Side-chain requirements of a minibinder for the CbiO ATPase

The site considered here, on the ATPase (CbiO) of an ABC-type cobalt transport system from Thermoproteota, posed a problem of mixed chemistry. Hydrophobic side chains and exposed loop backbone lay among acidic and basic residues, so a binder had to cover nonpolar surface without leaving polar groups unpartnered. All structures and binding effects described here were computed, and none was measured.

Target sequence: MSVIEARNLWFSYTRKNPVLKGVNLRVKAGEVVALAGPTGSGKSTLLLLLAGLLTPDKGEVLLDGRPLSEQLPMARQRIGILFQNPDDQLFNPTVYDEIAYALRSLGLEESIVRERVHSIARQLGIEELLPQPPYKLSIGQRRLVALASILVYDPDILLLDEPTANLDRQGIMVLSRAIRTAARRGKIVIMASHDLDAIIEYSTRTCILHDGRLYCKPTLDALREGVFETTSLPIPLGIRLLKYSLGGWEKVAELAKTVRRKPDGA

Starting binder, the first lead: MKKKKFTFEELKSLDLGSMSEDEKIDELMKFDASDVTEEELAEVDKYLKKQGFDENDIKKSFKNYFKSLFRRR

Predicted complex (target, then binder):
């Protein structure tokens, strides 16, 4: 069972302004952690550190109890990261090539590559896009292609930077299904998000990044205690009205708990 | 999905009478209402009740909103 851990992480792009100031986080298989905080708070930086794409100034990232730095490069195939801007991630001439890239890098036979590319493309509803160049796609479609390119090699850990951004309702439903499937299969999901309804729906814990420090609690406890009112996180009118009508966050949390406990396939 | 700042004028511009209950809650979830006062929420609630969308409709729609995301697997 996979475990990823940040221990006392400090990071600065410059020596004068640390972005992270002693961040601790431990995430086990099957957990979905939401990282919340304003733009520029360090959410993307933390994801890059957990992916082994940045080196911390102090502290370390552990994968299964051992320093990630000692497990690279092989451990990269266990970690999938979805960047905030899909154009930072998509480099290949066609959607097919983009999704196939990681499998080819692992040395898989082309018949297996083709089978897996088509399989993941069907699951995400993008199979018809496979022959297209990525530049012809909408930004939401490009995000689904980027998601396919990491899901195709079945990593243990998914690091998702604002995954709902620019998705229409159907794209959000596809993403929602992928996140829940990953969690049911024992994957780790860590997503940077400011979408409170997504946080309530998917996450087991919410971690708020503020002034370089990270504070985590179970998502339903955060909701019950009104924590999201004290963040810069947008709160939808529908949720504000629900709290108003029910008479408090405690009642909203009870309702949310009821909805989450009754999965349709369990 | 980026939520837009709530204004009462924008809510009033929606043709809520032509929408299903699910469509109404979808629209309500699109607004960022972080800065909305309790007084303003009371006025919105009163307006929605006049449109035939009361506390029980809101509670039901919240459950259906989250359940609908689960059903499309």
């Amino acid at each position: 069972m996979s475990v990823i851990e940040a221990r006392n992480l400090w990071f600065s792009y410059t020596r004068k302004n640390p972005v992270l100031k002693g961040v601790n986080l431990r995430v086990k298989a099957g957990e979905v952690v939401a990282l919340a905080g304003p733009t520029g708070s360090g959410k993307s930086t933390l994801l890059l550190l957990l992916a082994g794409l940045l080196t911390p100034d102090k502290g370390e990232v552990l994968l299964d109890g051992r320093p990630l730095s000692e497990q690279l490069p092989m451990a990269r195939q266990r970690i999938g990261i979805l960047f905030q801007n899909p154009d930072d991630q998509l480099f290949n001439p066609t959607v097919y090539d983009e999704i196939a890239y990681a499998l080819r890098s692992l040395g898989l036979e082309e018949s297996i590559v083709r089978e897996r590319v088509h399989s993941i493309a069907r699951q995400l509803g993008i199979e018809e896009l496979l022959p297209q160049p990525p530049y012809k796609l909408s930004i939401g479609q490009r995000r689904l292609v980027a998601l396919a390119s990491i899901l195709v090699y079945d990593p243990d850990i998914l690091l998702l930077d604002e995954p709902t951004a620019n998705l229409d309702r159907q794209g959000i439903m596809v993403l929602s299904r992928a996140i829940r499937t990953a969690a049911r299969r024992g994957k780790i999901v860590i997503m940077a998000s400011h979408d409170l309804d997504a946080i309530i729906e998917y996450s087991t814990r919410t971690c708020i990044l503020h002034d370089g420090r990270l504070y985590c609690k179970p998502t339903l406890d955060a909701l019950r205690e009104g924590v999201f009112e004290t963040t810069s996180l947008p709160i939808p009118l529908g949720i504000r009205l629900l709290k108003y009508s029910l008479g408090g966050w405690e009642k909203v949390a009870e309702l949310a708990k009821t909805v989450r406990r009754k999965p349709d396939g369990a | 999905m980026k939520k837009k700042k709530f204004t009462f004028e924008e809510l009033k511009s929606l043709d809520l009478g032509s929408m299903s209950e699910d469509e109404k809650i979808d629209e309500l979830m699109k607004f960022d209402a972080s800065d909305v006062t309790e007084e303003e929420l009371a006025e919105v609630d009163k307006y929605l009740k006049k449109q035939g969308f009361d506390e029980n409709d809101i509670k039901k729609s919240f459950k259906n909103y989250f359940k609908s995301l689960f059903r499309r697997r």

Residue numbers up to 73 denote the binder, and higher numbers the target. Each mutant was built from, and compared with, the current lead.

(1) The first mutant combined K59->Q and L69->T in helix 4. K59 had grazed L242, L246 and L255, while L69 lay against E201 and hydrogen-bonded through its backbone to R180. The swaps were predicted to make the binder bind better, and both were kept. Q59 packed on L242 and L246 and hydrogen-bonded to S245; T69 stayed against E201. A neutral amide may have suited the leucines better than a charge, although neither swap was tested alone.

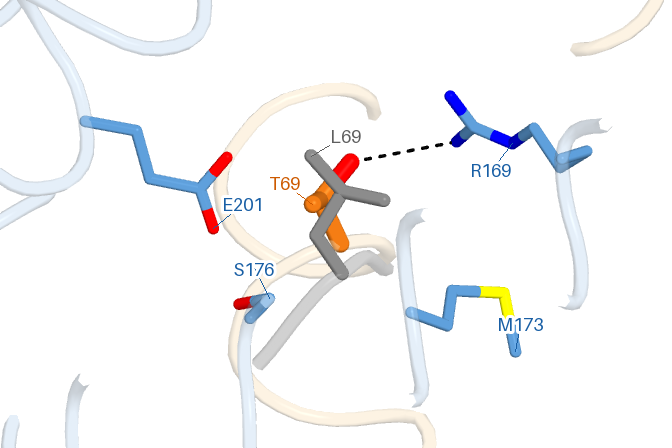
L69->T near target R169, M173, S176 and E201, with the old side chain gray, the new one orange and the target's residues blue. Each close-up shows one of several predicted models, with close polar atoms joined by dashes; the discussion ignores those that don't recur across predictions.

(2) Next came L28->F, S34->N and E38->Q. L28, in helix 2, had packed on L237 and L241 and made backbone hydrogen bonds to L237 and G238. Loop residue S34 bonded to L233, I235 and R240, and E38, in helix 3, formed a salt bridge with R240. The mutant's predicted binding fell far below the current lead's. No reliable complex emerged, leaving crowding by the phenyl ring and loss of the salt bridge as conjectures.

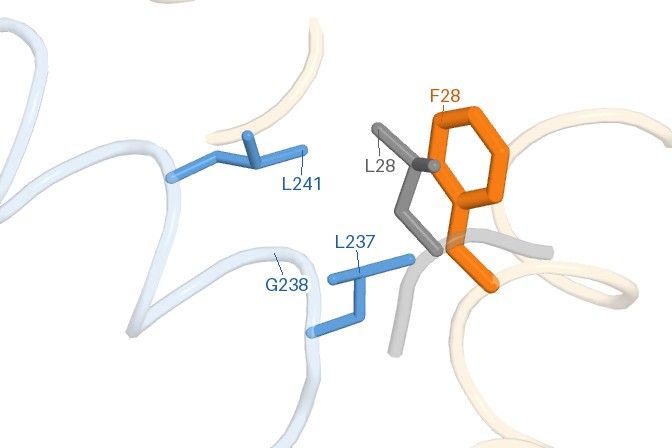
L28->F beside target L237, G238 and L241.

(3) D26->S and M29->F altered helix 2, where D26 had paired with R169 and M29 rested on D197, P236, G238 and I239. Introducing them brought a decline in computed binding. F29 kept the methionine's partners, but S26 scarcely reached R169, so the missing charge pair was a plausible cause.

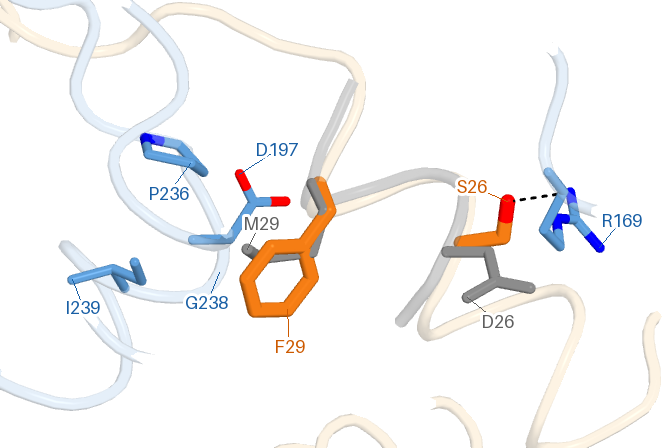
M29->F and D26->S with target R169, D197, P236, G238 and I239.

(4) A33->I and S34->A were combined with K67->R. Loop residue A33 had packed on L237, its backbone bonding to I235 and R240; S34 bonded to the same stretch, and K67 only brushed V259. Modeling suggested that the binder lost much of its affinity. No dependable pose was found, but a branched side chain and a missing hydroxyl could have disrupted the close pairing of the loops.

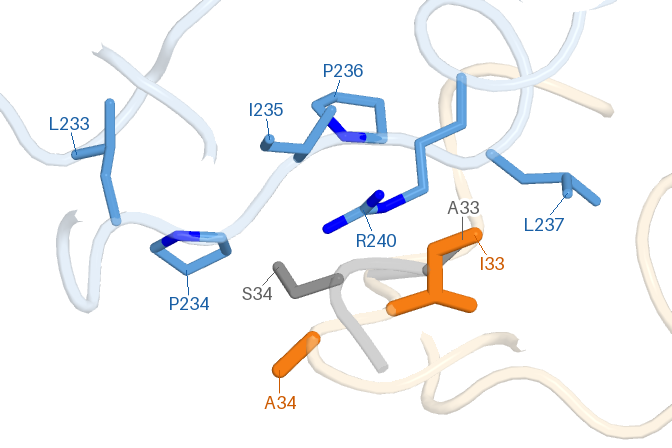
A33->I and S34->A along target L233 to L237 and R240.

(5) This mutant carried V36->W, L41->D and E55->H. The V36 backbone had bonded to R240, L41 packed on R240 and L241, and E55 lay against S245. The predicted effect was much weaker binding. W36 added packing on L237 and R240, H55 reached Y244, and D41 formed a salt bridge with R240, yet L241 lost contact with both position 41 and L28. The new charge pair probably could not repay the lost hydrophobic cover.

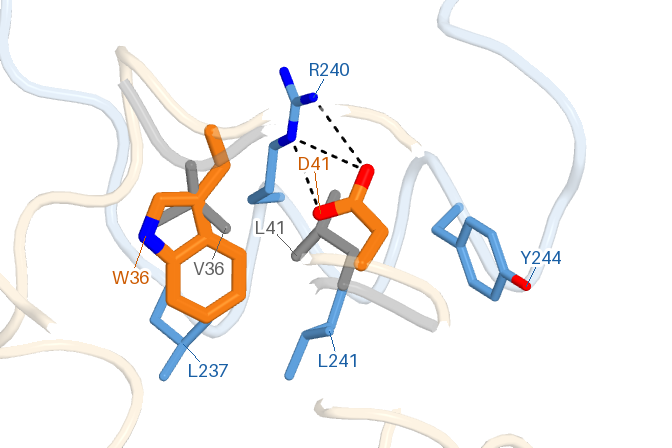
L41->D and V36->W near target L237, R240, L241 and Y244.

(6) D26->S was then joined by Q59->K and T69->L. D26 had paired with R169, Q59 touched L242, L246 and S245, and T69 met E201. The swaps were predicted to make the binder bind worse. S26 had no lasting contact, K59 only skimmed L242 and L255, and L69 remained on E201. Losing the salt bridge and undoing the first mutant may both have contributed.

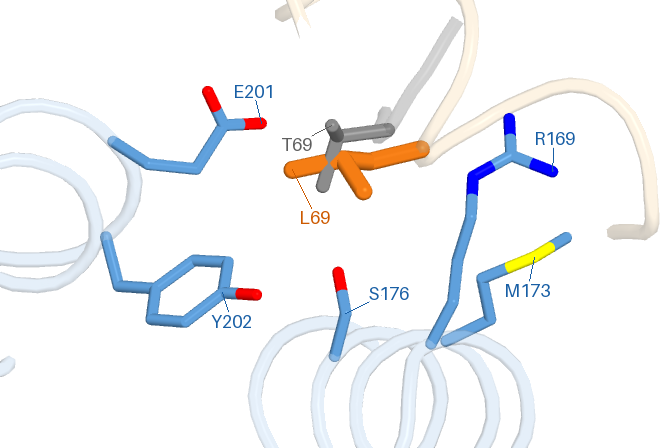
T69->L near target R169, M173, S176, E201 and Y202.

(7) K3->R and R73->Y lay near opposite ends of the binder. K3 had formed salt bridges with D195 and D197 and packed on P236; R73 lightly touched R177. Predicted binding paralleled the current lead's, and neither swap was kept. R3 reproduced the lysine's contacts and Y73 merely grazed R169, suggesting that either base could serve the acidic pair.

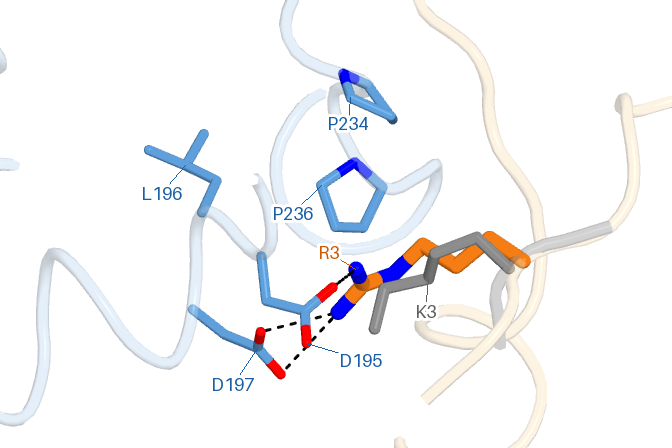
K3->R beside target D195, L196, D197, P234 and P236.

(8) M29->W was paired with I58->E. M29 had covered D197, P236, G238 and I239, while I58, in helix 4, sat at the edge of L241 and L242. Introducing them lowered computed binding. W29 kept the same partners and E58 hydrogen-bonded to S245, but L28 slipped off L237. The bulky indole may have displaced its neighbor, or the carboxylate may have been ill suited to the nearby leucines.

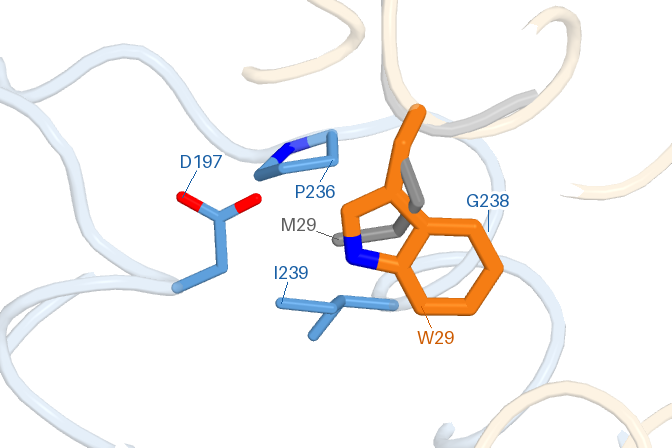
M29->W against target D197, P236, G238 and I239.

(9) L28->N and Y65->D followed. L28 had lain on L237 and L241, and Y65, in helix 4, had packed on R169 and hydrogen-bonded to it and to D197. Modeling suggested a large loss of affinity, and gave no trustworthy pose. Asparagine presumably covered the leucines poorly, while aspartate would have brought a like charge toward D197.

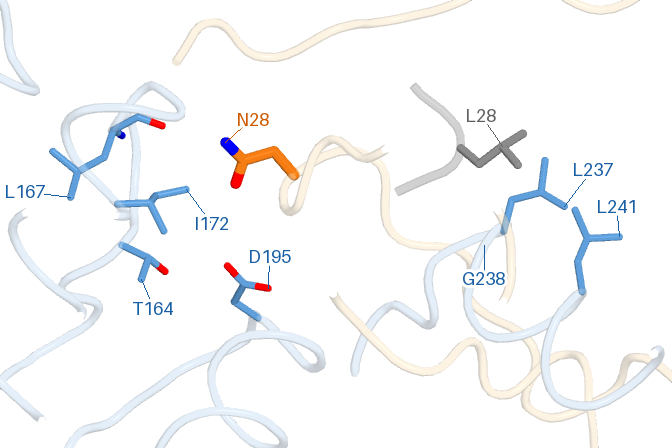
L28->N, with the mutant laid onto the earlier design's pose, amid target T164, L167, I172, D195, L237, G238 and L241.

(10) L28->I came with V36->S and E38->R. L28 had contacted L237, G238 and L241, the V36 backbone bonded to R240, and E38 paired with that arginine. Binding was predicted to become much weaker. I28 and S36 preserved the backbone bonds, but neither I28 nor L41 packed on L241, and R38 lay on Y244 without a salt bridge. Leucine's shape, and not just its hydrophobicity, may have mattered, as may the charge reversal.

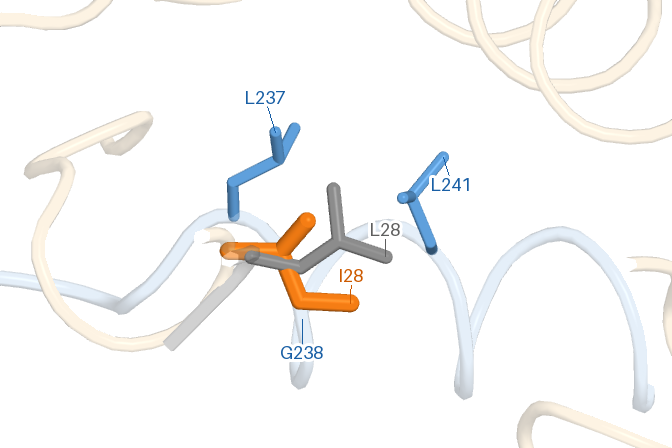
L28->I beside target L237, G238 and L241.

(11) The next swaps were M29->R, T69->K and R73->G. M29 had rested on D197, P236, G238 and I239, T69 on E201, and R73 had brushed R177. Together they were predicted to make the binder bind worse. R29 made only glancing contact with D197 and P236, and K69 and G73 held no partner. Nearby acids thus failed to recruit the new bases, and lost packing probably explained the decline.

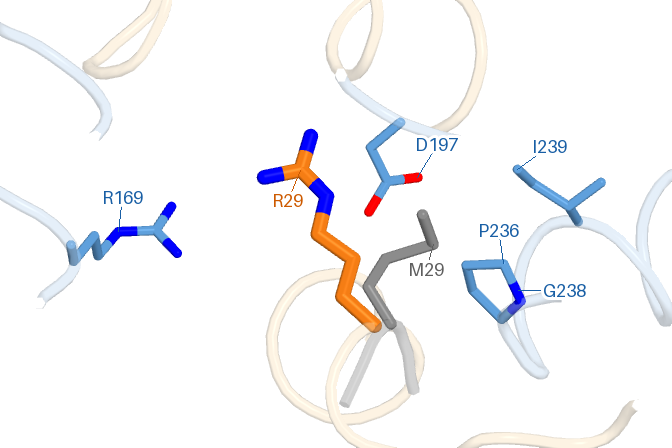
M29->R near target R169, D197, P236, G238 and I239.

(12) A33->F, E38->H and F66->L were tested together. A33 had nestled against I235, L237 and R240, E38 paired with R240, and F66, in helix 4, packed on E201 and V259. The mutant greatly underperformed the current lead in predicted binding. Without a credible pose the cause remained open, though crowding at position 33 would agree with the fourth mutant.

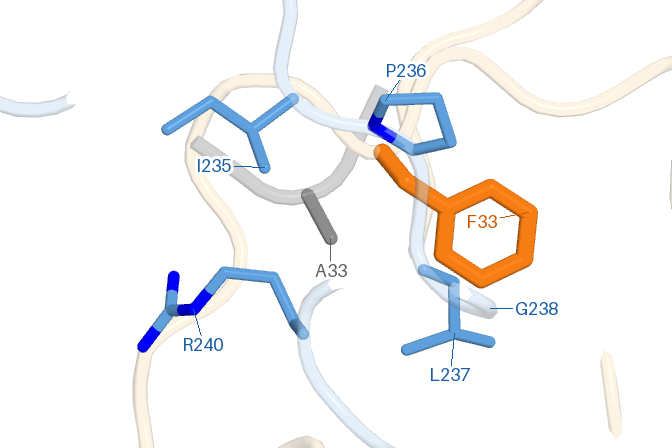
A33->F, with the mutant laid onto the earlier design's pose, beside target I235 to G238 and R240.

(13) K3->R returned with R71->G and R73->N. K3 had bridged D195 and D197; in the tail, R71 had grazed K262 and D264, and R73 had grazed R177. Introducing them improved computed binding, and all were carried forward. R3 kept the salt bridges, G71 made only light contacts, and the N73 backbone bonded to K262. Because K3->R had appeared in a neutral mutant, the tail was the likelier source, perhaps through reduced repulsion from basic target residues.

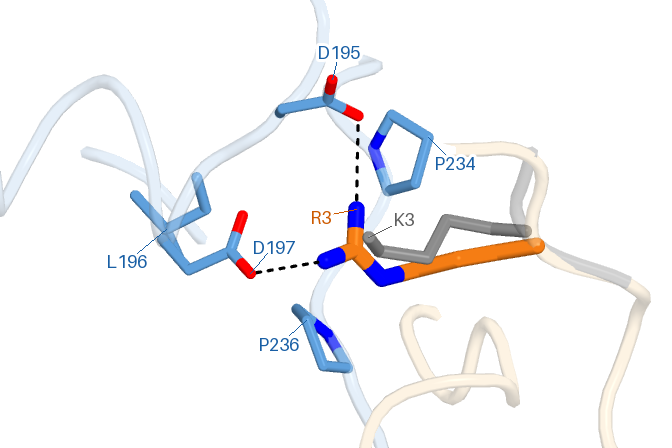
K3->R with target D195, L196, D197, P234 and P236.

(14) S34->R, A42->Y and I58->K came next. S34 had bonded to L233, I235 and R240, A42 in helix 3 touched Y244, and I58 packed on L242. Modeling suggested that the binder retained about the same affinity, and the current lead stood. R34 bonded to the S232 backbone and lay along L233 to I235, Y42 stayed on Y244, and K58 packed on L241 and bonded to S245. New contacts apparently offset lost ones, including the salt bridge from E38 to R240.

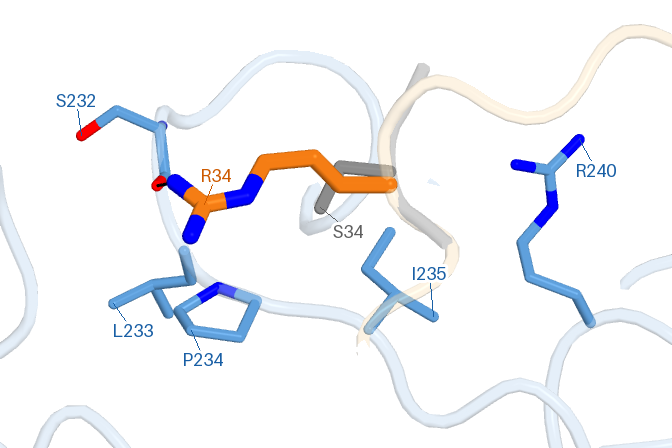
S34->R along target S232 to I235 and R240.

(15) I25->F, E55->P and K63->V spanned helices 2 and 4. I25 and E55 had hardly reached G238 and S245, respectively, while K63 packed on L255 and V259. The predicted effect was stronger binding, and this mutant became the current lead. F25 packed on G238, P55 remained peripheral, and V63 kept the lysine's partners. A ring over glycine and an uncharged side chain on a hydrophobic patch were both plausible, unseparated gains.

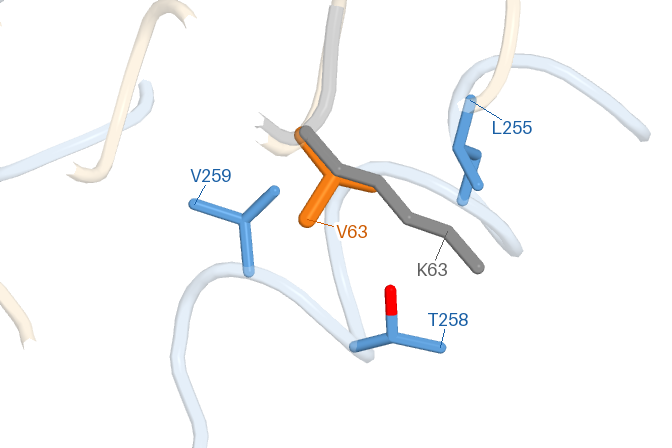
K63->V against target L255, T258 and V259.

(16) D26->F, A33->W and F70->A were then combined. D26 had paired with R169, and A33 adjoined I235, L237 and R240. F70, in helix 4, had packed among I172, S176, D197, A198, E201 and Y202. The swaps were predicted to make the binder bind far worse. F26 touched R169 without a salt bridge, W33 kept the I235 bond but lost that to R240, and A70 held no contact. Vacating the phenylalanine's broad site was probably costly, alongside the lost polar bonds.

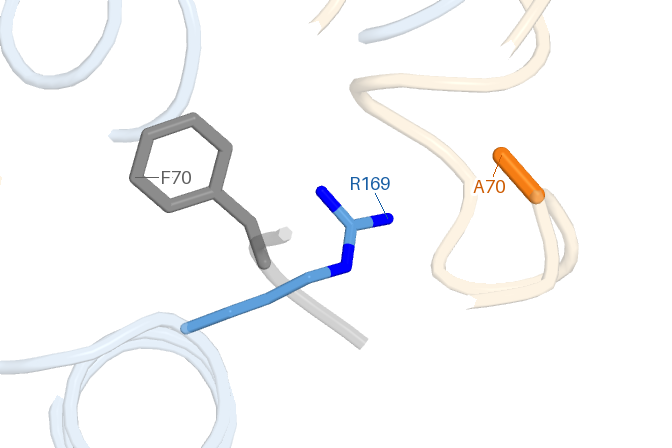
F70->A with target R169, the old binder laid onto the new pose.

(17) Another mutant carried D32->L, P55->E and Y65->N. Loop residue D32 had packed on P234, P55 skimmed S245, and Y65 lay on D197 and hydrogen-bonded to it. Predicted binding fell far short of the current lead's. No convincing pose was available to explain this, although asparagine, like aspartate earlier, may have been too short to replace tyrosine.

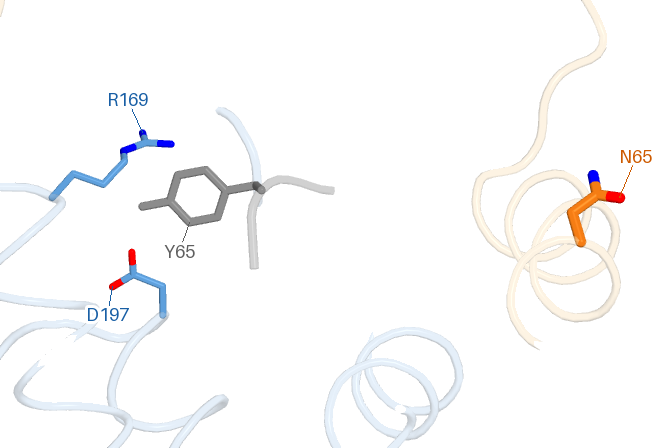
Y65->N, with the mutant laid onto the earlier design's pose, near target R169 and D197.

(18) R3->K and G71->R were combined with V36->L. R3 had bridged D195 and D197, G71 lay lightly near M173 and R180, and the V36 backbone bonded to R240. Introducing them reduced computed binding. L36 kept its bond and R71 grazed M173, but K3 lost D195, and M1 lost its backbone bond to T164. A loosened N-terminus or the tail's restored charge may have been responsible.

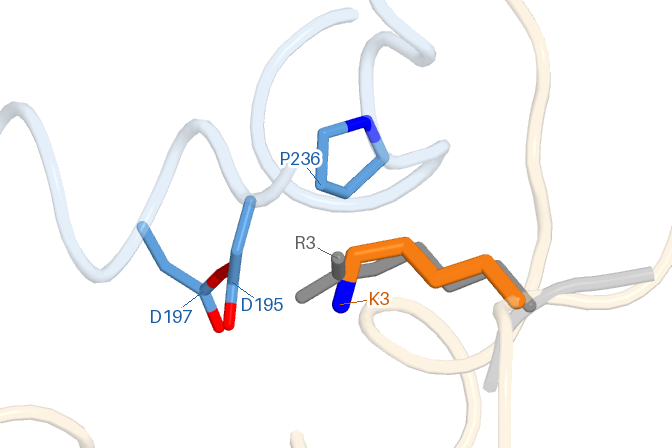
R3->K beside target D195, D197 and P236.

The best design was therefore the fifteenth mutant, which carried K3->R, I25->F, E55->P, K59->Q, K63->V, L69->T, R71->G and R73->N. It had a confidently modeled interface and was predicted to bind far better than the starting binder.

Final binder: MKRKKFTFEELKSLDLGSMSEDEKFDELMKFDASDVTEEELAEVDKYLKKQGFDPNDIQKSFVNYFKSTFGRN

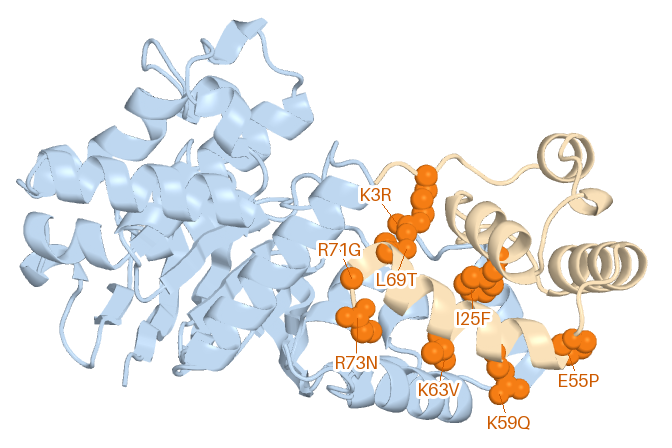
The whole final complex, with the target pale blue, the binder pale orange and side chains differing from the start as orange spheres.

Since swaps always came in groups, the preferences of single positions remained inferences. The predictions favored a binder whose backbone at positions 28, 31 and 33 paired with target I235, L237 and G238, with leucine at 28, flexible methionine at 29 and small alanine at 33. They favored leucine at 41 over L241, uncharged residues at 59 and 63 against L246, L255 and V259, and aromatic rings at 25, 62, 65, 66 and 70. Charge appeared most useful where it had a partner, with a base at 3 for D195 and D197 and an acid at 26 for R169, whereas the tail fared better with fewer arginines. Positions 34, 42 and 58 tolerated a joint change. The swaps to avoid, on these predictions, were those that enlarged 33, replaced 28 or 29, removed the acid at 26 or 38, charged 41, or shortened the aromatics at 65 and 70.